Q: What chemical problem does this site on a PadR family DNA-binding transcriptional regulator from Oxalobacteraceae pose?

A: A binder must cover a largely helical patch of proline, glycine, alanine and tyrosine, whose side chains offer few hydrogen bonds, while accommodating charged residues nearby. Every structure and outcome here is a prediction, with no measurement behind it.

Q: The target sequence is: MFHKFRHHGPRSHESHHPRGGHGGGPGAPGGRGPRMFDAGAMRYVVLQLIAEKPRHGYDIIKELEGRVGGGYAPSPGAIYPLMAMLYEMGHVSISSEGNKKLHSITPEGQAFLDENRQMVDALMARLAEPQAGSRDSLRSVMHELKHVVIEKGRDPAASPARAEQIAAILRRAADEIRQLA

The starting minibinder, of 94 residues, is: SRAPKEAGALQFLRATWARKQRENPGDVVKAARDFVVEIKKRYPKNARVQSTLDDVKDFADYKEKLGSTPEGVKDFQAGMEYFMIVIAKFIAAD

Computed backbone of the complex, before any changes:
């Protein structure tokens, strides 16, 4: 932890909770919103993914998306700077692979994971926990929809009408949702 | 201690970021690209700053692919703040 970004209940006086170091947010399982992991916890998760194999920044986001069981999608705004921070801490090294930076774990990074193995394993297990029948389940469906829309809308082989076709589908879905009691 | 240099660097970075956003209203991707160019020129021999700014460029490229939503812009702003904190540390370390 090197930040003091803490927020608590009703407005206590000015709390400043830098994220990084000892994390503030509750880690309890169950019905959490988008903040399933605080920045401190996510640092361990990202480092563990890099330890499993060398990865580019985009690949880390994709891997997290594939592992999240309950409909939380990791924030690119949280993940990209974590990679730079892990490099600054000496826990990852960087090499070139084509036009992209490949992140690999260092001996120091591996030692850090090993010293915190119980916490890392608990966080990785919690990442995969299912979250069905809730607002988190809707977020998972919306996340999948977003990726499909982006993939089909950005296809250079797509007809010029593709964007209008997607929009029409989405408008019909919205109308049907409005008709729910 | 590096704390006063870090705080001063962070203030400079935040001011620069605010200016790039004012110069590019409604276009955080272009503002971020302009920010990268300016800060790279300011610290040309700081390899850690240069490497981190390459990461900022990659982040901006990713944002561009996702398109523009209010939630996406808010996420991008948060990422830029975190990046400036990291860059300030690298400035203060040299």
């Amino acid at each position: 932890m090197f930040h003091k970004f803490r927020h608590h209940g009703p407005r206590s006086h000015e709390s400043h909770h830098p994220r990084g170091g000892h994390g503030g947010g509750p880690g309890a399982p169950g019905g959490r919103g988008p903040r399933m992991f605080d920045a401190g916890a996510m640092r361990y998760v990202v480092l563990q993914l890099i330890a499993e194999k060398p990865r580019h920044g985009y690949d880390i986001i994709k891997e997290l998306e594939g592992r999240v069981g309950g409909g939380y999608a990791p924030s690119p705004g949280a993940i990209y700077p974590l990679m730079a921070m892990l490099y600054e801490m000496g826990h990852v090294s960087i090499s070139s692979e084509g036009n992209k930076k490949l992140h690999s774990i260092t001996p120091e990074g591996q030692a850090f994971l090993d010293e915190n193995r119980q916490m890392v394993d608990a966080l990785m297990a919690r990442l995969a926990e299912p979250q069905a029948g809730s607002r988190d389940s809707l977020r998972s469906v919306m996340h999948e929809l977003k990726h499909v829309v982006i993939e089909k809308g950005r296809d250079p082989a797509a007809s010029p009408a593709r964007a209008e076709q997607i929009a029409a589908i989405l408008r019909r879905a919205a109308d049907e949702i409005r008709q729910l009691a | 201690s590096r704390a006063p240099k870090e705080a001063g660097a962070l203030q400079f970075l935040r001011a620069t970021w605010a200016r790039k956003q004012r110069e590019n209203p409604g276009d955080v991707v272009k503002a971020a690209r302009d920010f990268v160019v300016e800060i790279k020129k300011r610290y040309p021999k700081n390899a850690r700053v240069q490497s981190t700014l390459d990461d900022v460029k990659d982040f901006a490229d990713y944002k561009e692919k996702l398109g523009s939503t209010p939630e996406g812009v808010k996420d991008f702003q948060a990422g830029m703040e975190y990046f400036m904190i990291v860059i300030a540390k690298f400035i203060a370390a040299d």

Taking that as the first parent sequence, does binding survive G79L intact?

A: No, it is predicted to weaken. G79, in binder helix 4, grazes the target's G77 and P81, and the leucine design has no reliable placement. There is probably too little room for that side chain.

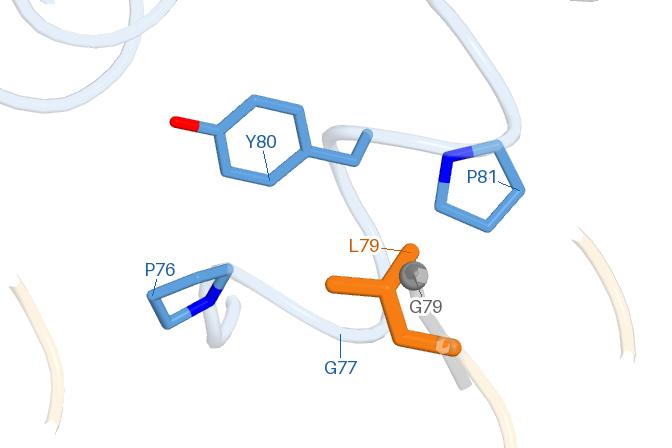
G79L beside target P76, G77, Y80 and P81, with the old residue gray, the new one orange and target residues blue. Throughout, dashed lines are the polar contacts of just the one model drawn; a bond that most other predictions lack is treated as absent in the text.

Q: Tell me whether R48W affects binding.

A: It seems to: predicted binding weakens. R48, in binder helix 3, only brushes target Y87. With tryptophan the complex is uncertain, and that faint contact doesn't explain why.

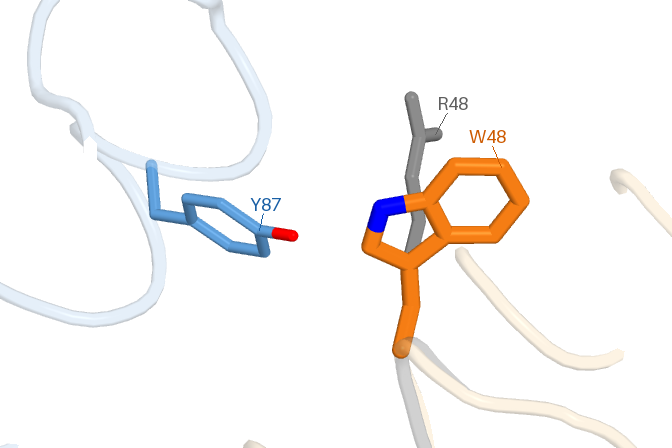
R48W laid onto the parent's pose, near target Y87.

Q: Is V86Y expected to keep, gain or lose binding?

A: Likely to lose it. V86, in binder helix 4, just reaches target A84, and tyrosine leaves no dependable pose. The larger ring may crowd the target.

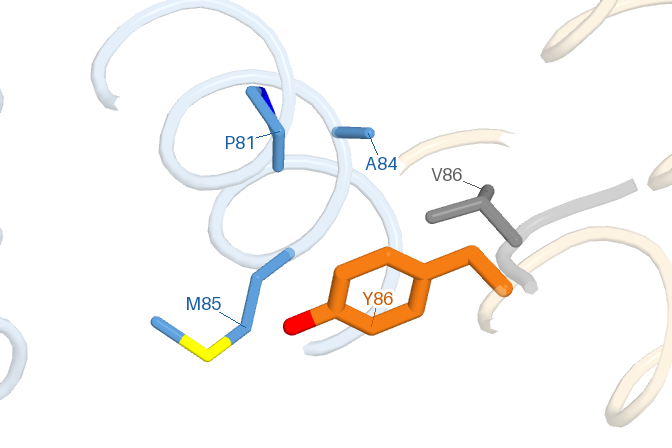
V86Y beside target P81, A84 and M85.

Q: What's the binding outcome of Y62I?

A: A predicted reduction. Y62, in binder helix 3, rests against target Y58, P76 and Y80. The isoleucine design can't be placed with confidence, perhaps because a side chain branching near the backbone fits poorly there.

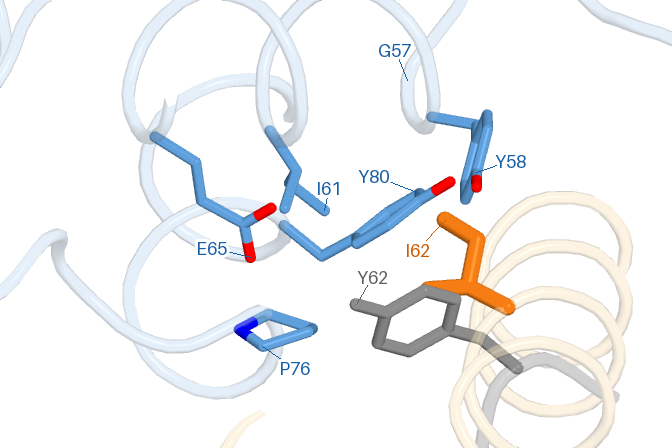
Y62I with target Y58, I61, P76 and Y80.

Q: Does binding survive F83V intact?

A: No, it is expected to weaken. F83, in binder helix 4, lies against target Y80 and P81. Valine gives no settled arrangement and is probably too short to cover those rings.

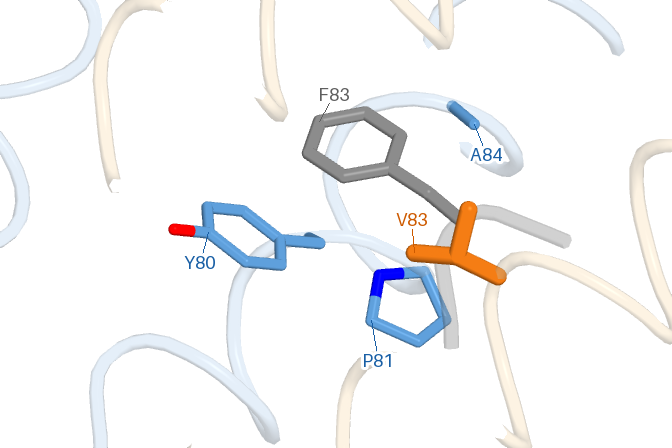
F83V beside target Y80, P81 and A84.

Q: Tell me whether F59I affects binding.

A: It seems to: modelled binding weakens. F59, in binder helix 3, covers target P76, G77 and Y80, whereas isoleucine leaves the binder's position unresolved. Being nonpolar is apparently not enough.

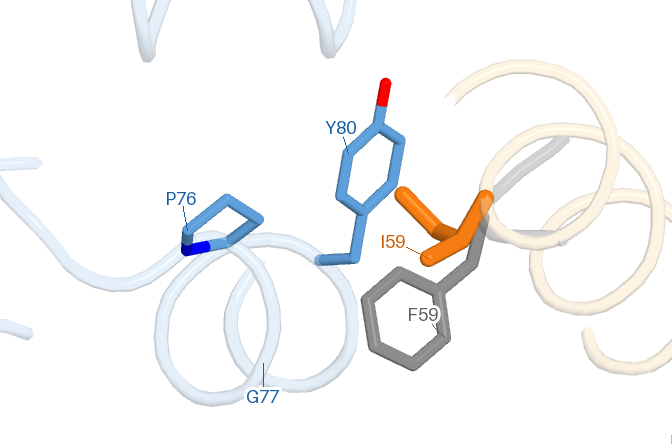
F59I laid onto the parent's pose, with target P76, G77 and Y80.

Q: Should G67R keep, gain or lose binding?

A: It is predicted to lose binding. G67, in a binder loop, skims target R154, and no convincing complex emerges with arginine. Charge repulsion or the loss of glycine's backbone freedom could be responsible.

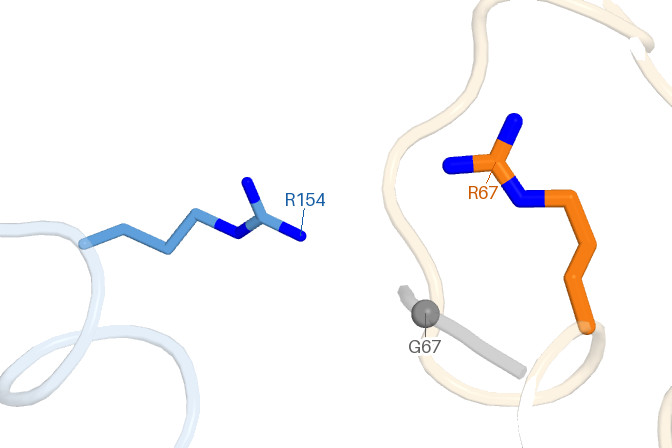
G67R laid onto the parent's pose, near target R154.

Q: What's the outcome of F59Y?

A: A reduction in computed binding. Phenylalanine's contacts with target P76, G77 and Y80 give way to an uncertain pose. Tyrosine adds only a hydroxyl, which may lack room or a hydrogen-bond partner.

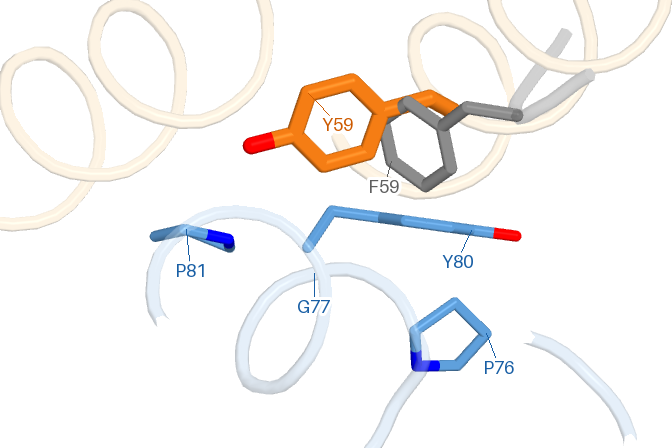
F59Y beside target P76, G77, Y80 and P81.

Q: Does binding survive F59Q intact?

A: No, it weakens in the prediction, with no trustworthy fit against the target patch that phenylalanine covers. Glutamine is flexible, but burying its polar amide there is probably costly.

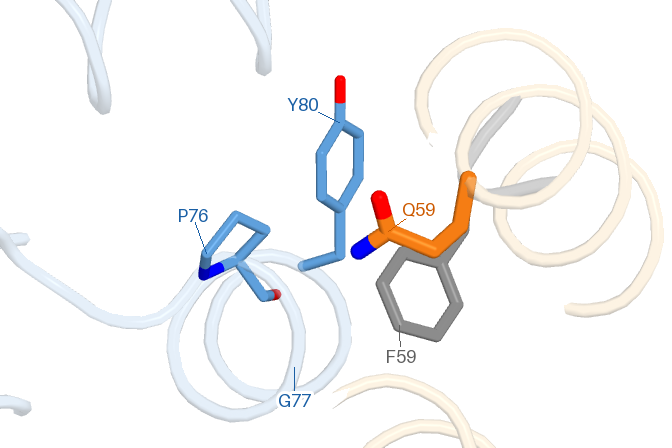
F59Q laid onto the parent's pose, with target P76, G77 and Y80.

Q: Tell me whether F59M affects binding.

A: It seems to: predicted binding improves greatly, and this becomes the parent sequence. Methionine meets the same target residues, P76, G77 and Y80, but the binder repositions. Binder L66 now reaches target P76. Binder D75 settles against target S75 and G77 while losing its hydrogen bond to the G77 backbone, and binder F90 eases off target E88.

Given isoleucine, tyrosine and glutamine, the likely requirement is a side chain that is at once nonpolar, unbranched and flexible enough to mould to this surface.

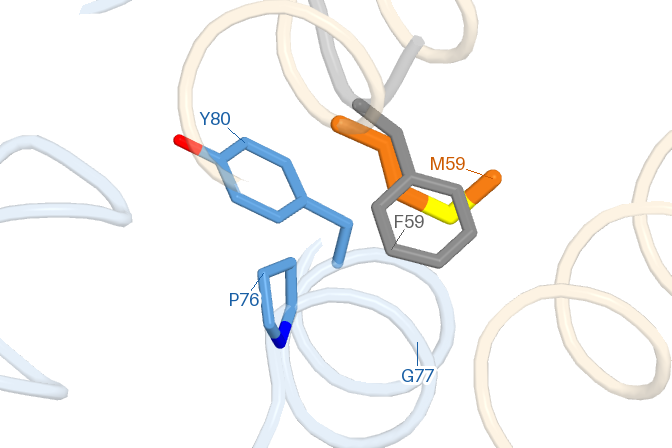
F59M beside target P76, G77 and Y80.

Q: Is V73E expected to keep, gain or lose binding?

A: Likely to gain it, making F59M+V73E the parent sequence. Neither valine nor glutamate at this binder helix 4 position holds a lasting target contact. The pose moves, but the contacts don't explain the gain.

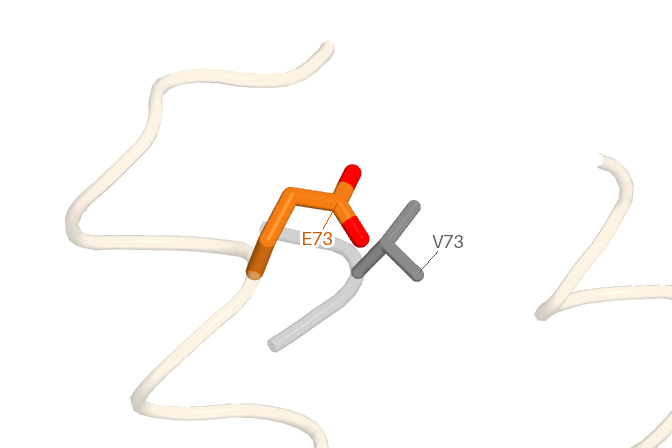
V73E, with no target residue close enough to draw.

Q: What's the binding outcome of Y82F?

A: No meaningful predicted shift, so binder Y82 stays. From helix 4, tyrosine touches target P81 and A84. Phenylalanine, in an altered pose, also reaches target F2 and M85. The hydroxyl seems dispensable, and the extra contacts bring no evident benefit.

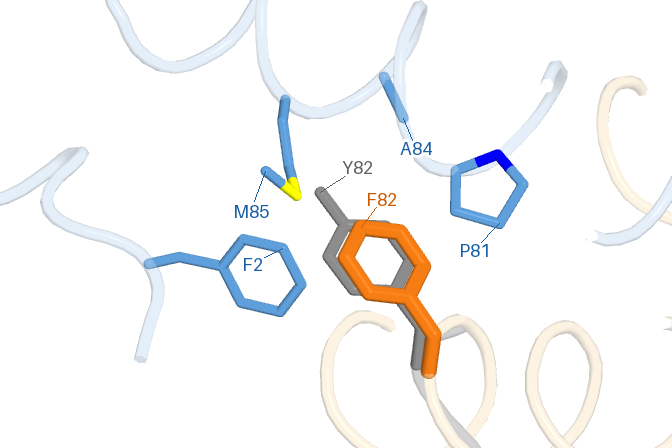
Y82F beside target F2, P81, A84 and M85.

Q: Does binding survive I85R intact?

A: Yes, it is predicted to hold about level, and the change isn't carried forward. The binder moves, but neither side chain at this helix 4 position steadily engages the target, which may explain the tolerance.

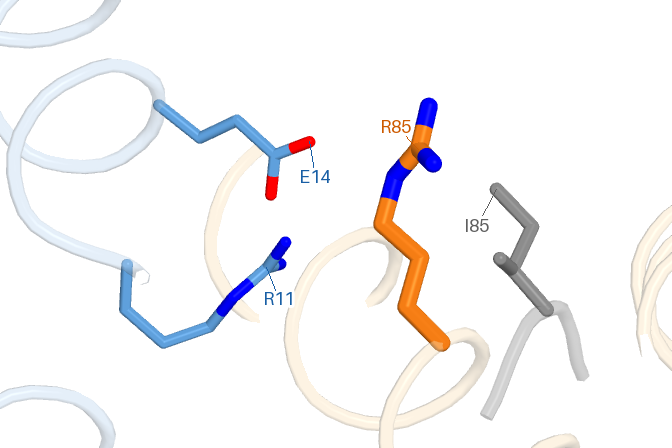
I85R with target R11 and E14.

Q: Tell me whether Y62A affects binding.

A: It seems to: modelled binding improves, and the change joins the parent sequence. Alanine keeps contact with target P76 and Y80 but gives up target Y58. As the pose adjusts, binder K65 and L66 meet that tyrosine instead. The gain comes although binder K65 nears the like-charged target K100 and binder E71 leaves target P34.

A small residue may let helix 3 settle where bulky, branched isoleucine cannot, though those two changes have different parent sequences.

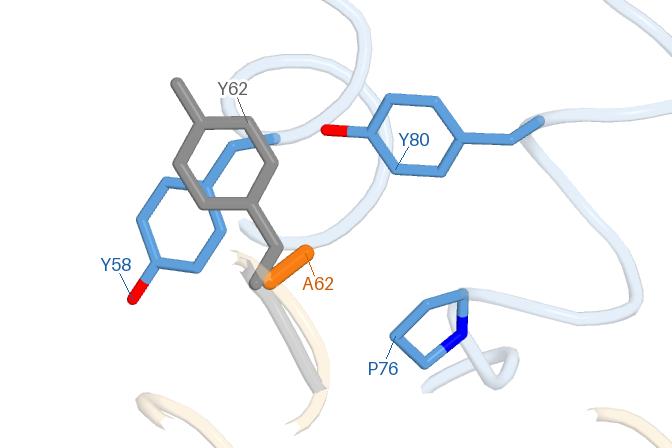
Y62A with target Y58, P76 and Y80, the old binder laid onto the new pose.

Q: Should A62S keep, gain or lose binding?

A: It is expected to keep it, and alanine stays. With some repositioning, serine retains the contacts with target P76 and Y80 and adds a hydrogen bond to Y80. That bond may merely repay the cost of taking the hydroxyl out of water.

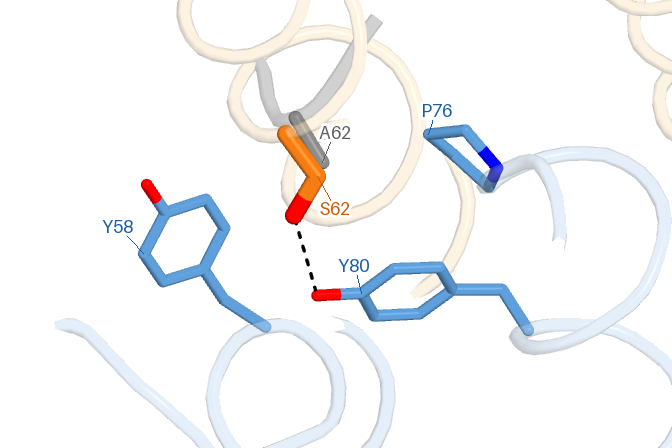
A62S beside target Y58, P76 and Y80.

Q: What's the outcome of I85R now that the parent sequence carries Y62A?

A: No meaningful shift in computed binding, so binder I85 remains. Again the pose changes without either residue finding a stable partner on the target.

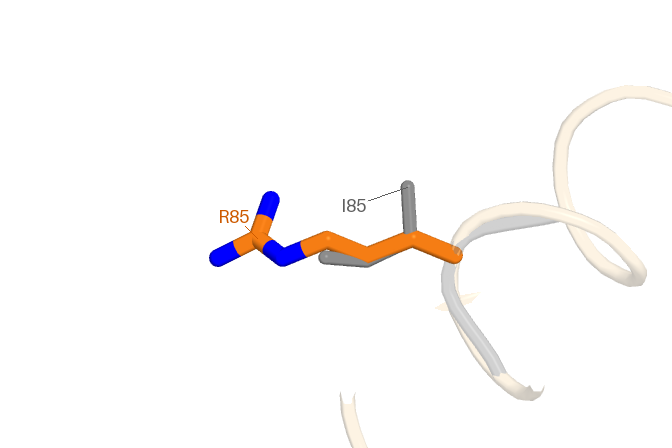
I85R, the old binder laid onto the new pose, with no target residue close enough to draw.

Q: Does binding survive F90K intact?

A: Yes, it is predicted to be much the same, so the parent sequence stands. F90, in binder helix 4, hardly reaches target E88, while lysine forms a salt bridge with it in a shifted pose. Competition from water may leave that pairing worth little.

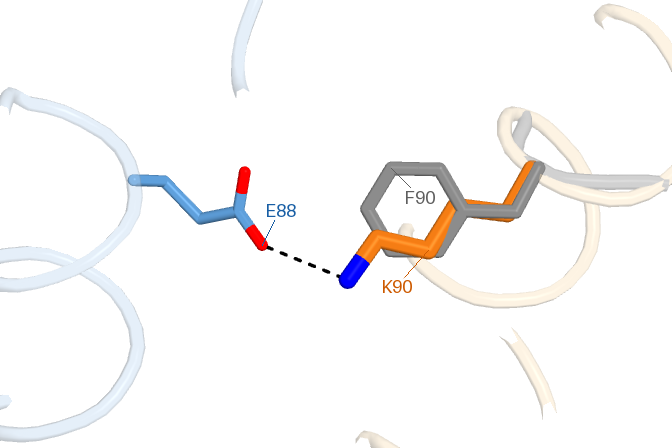
F90K with target E88, the old binder laid onto the new pose.

Q: Tell me whether F90H affects binding.

A: It doesn't appear to in the prediction, and binder F90 stays. The binder shifts, and histidine loses even the light contact with target E88. Together with lysine, this suggests the position contributes little.

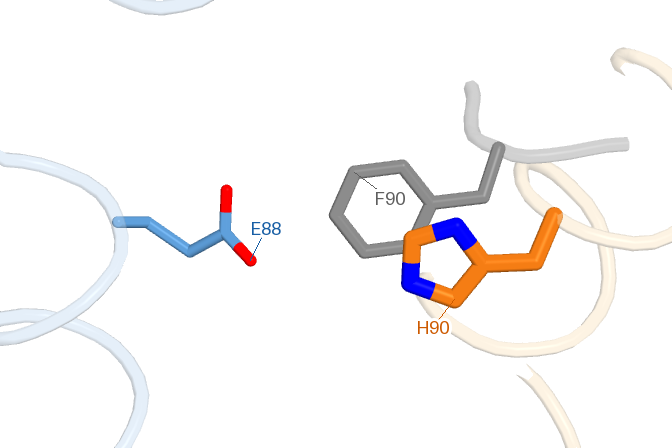
F90H with target E88.

Q: Which design ranks best overall?

A: F59M+Y62A+V73E, which has a confidently modelled interface and is predicted to bind far better than the start. Its sequence is: SRAPKEAGALQFLRATWARKQRENPGDVVKAARDFVVEIKKRYPKNARVQSTLDDVKDMADAKEKLGSTPEGEKDFQAGMEYFMIVIAKFIAAD

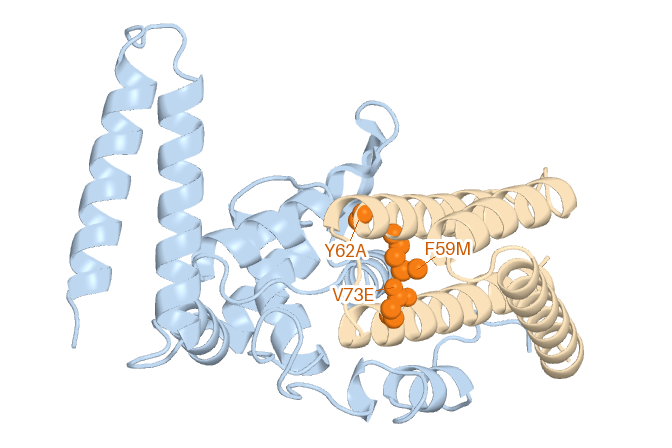
The whole complex, target pale blue and binder pale orange, with the side chains of F59M+Y62A+V73E as orange spheres.

Q: What does this target want from a binder?

A: The predictions favor a close, mostly nonpolar fit over target P76, G77, Y80 and P81. On binder helix 3, that means flexible methionine at 59 and a small residue, alanine or serine, at 62, with K65 and L66 against target Y58. On binder helix 4, they favor glycine at 79, tyrosine or phenylalanine at 82 and phenylalanine at 83. Glutamate at 73 helps for unclear reasons.

Modelled polar contacts flank this core: binder S51 and D55 engage target K101, and binder D75 hydrogen-bonds to target S75, though no change tests their worth. Binder positions 85 and 90 tolerate the polar replacements tried, without gain.

In the binder, the predictions argue against aromatic, branched or polar residues at 59, isoleucine at 62, valine at 83, added bulk at 79 or 86, and the changes R48W and G67R, all judged on the starting sequence. How a side chain fits seems to matter more than how many contacts it adds.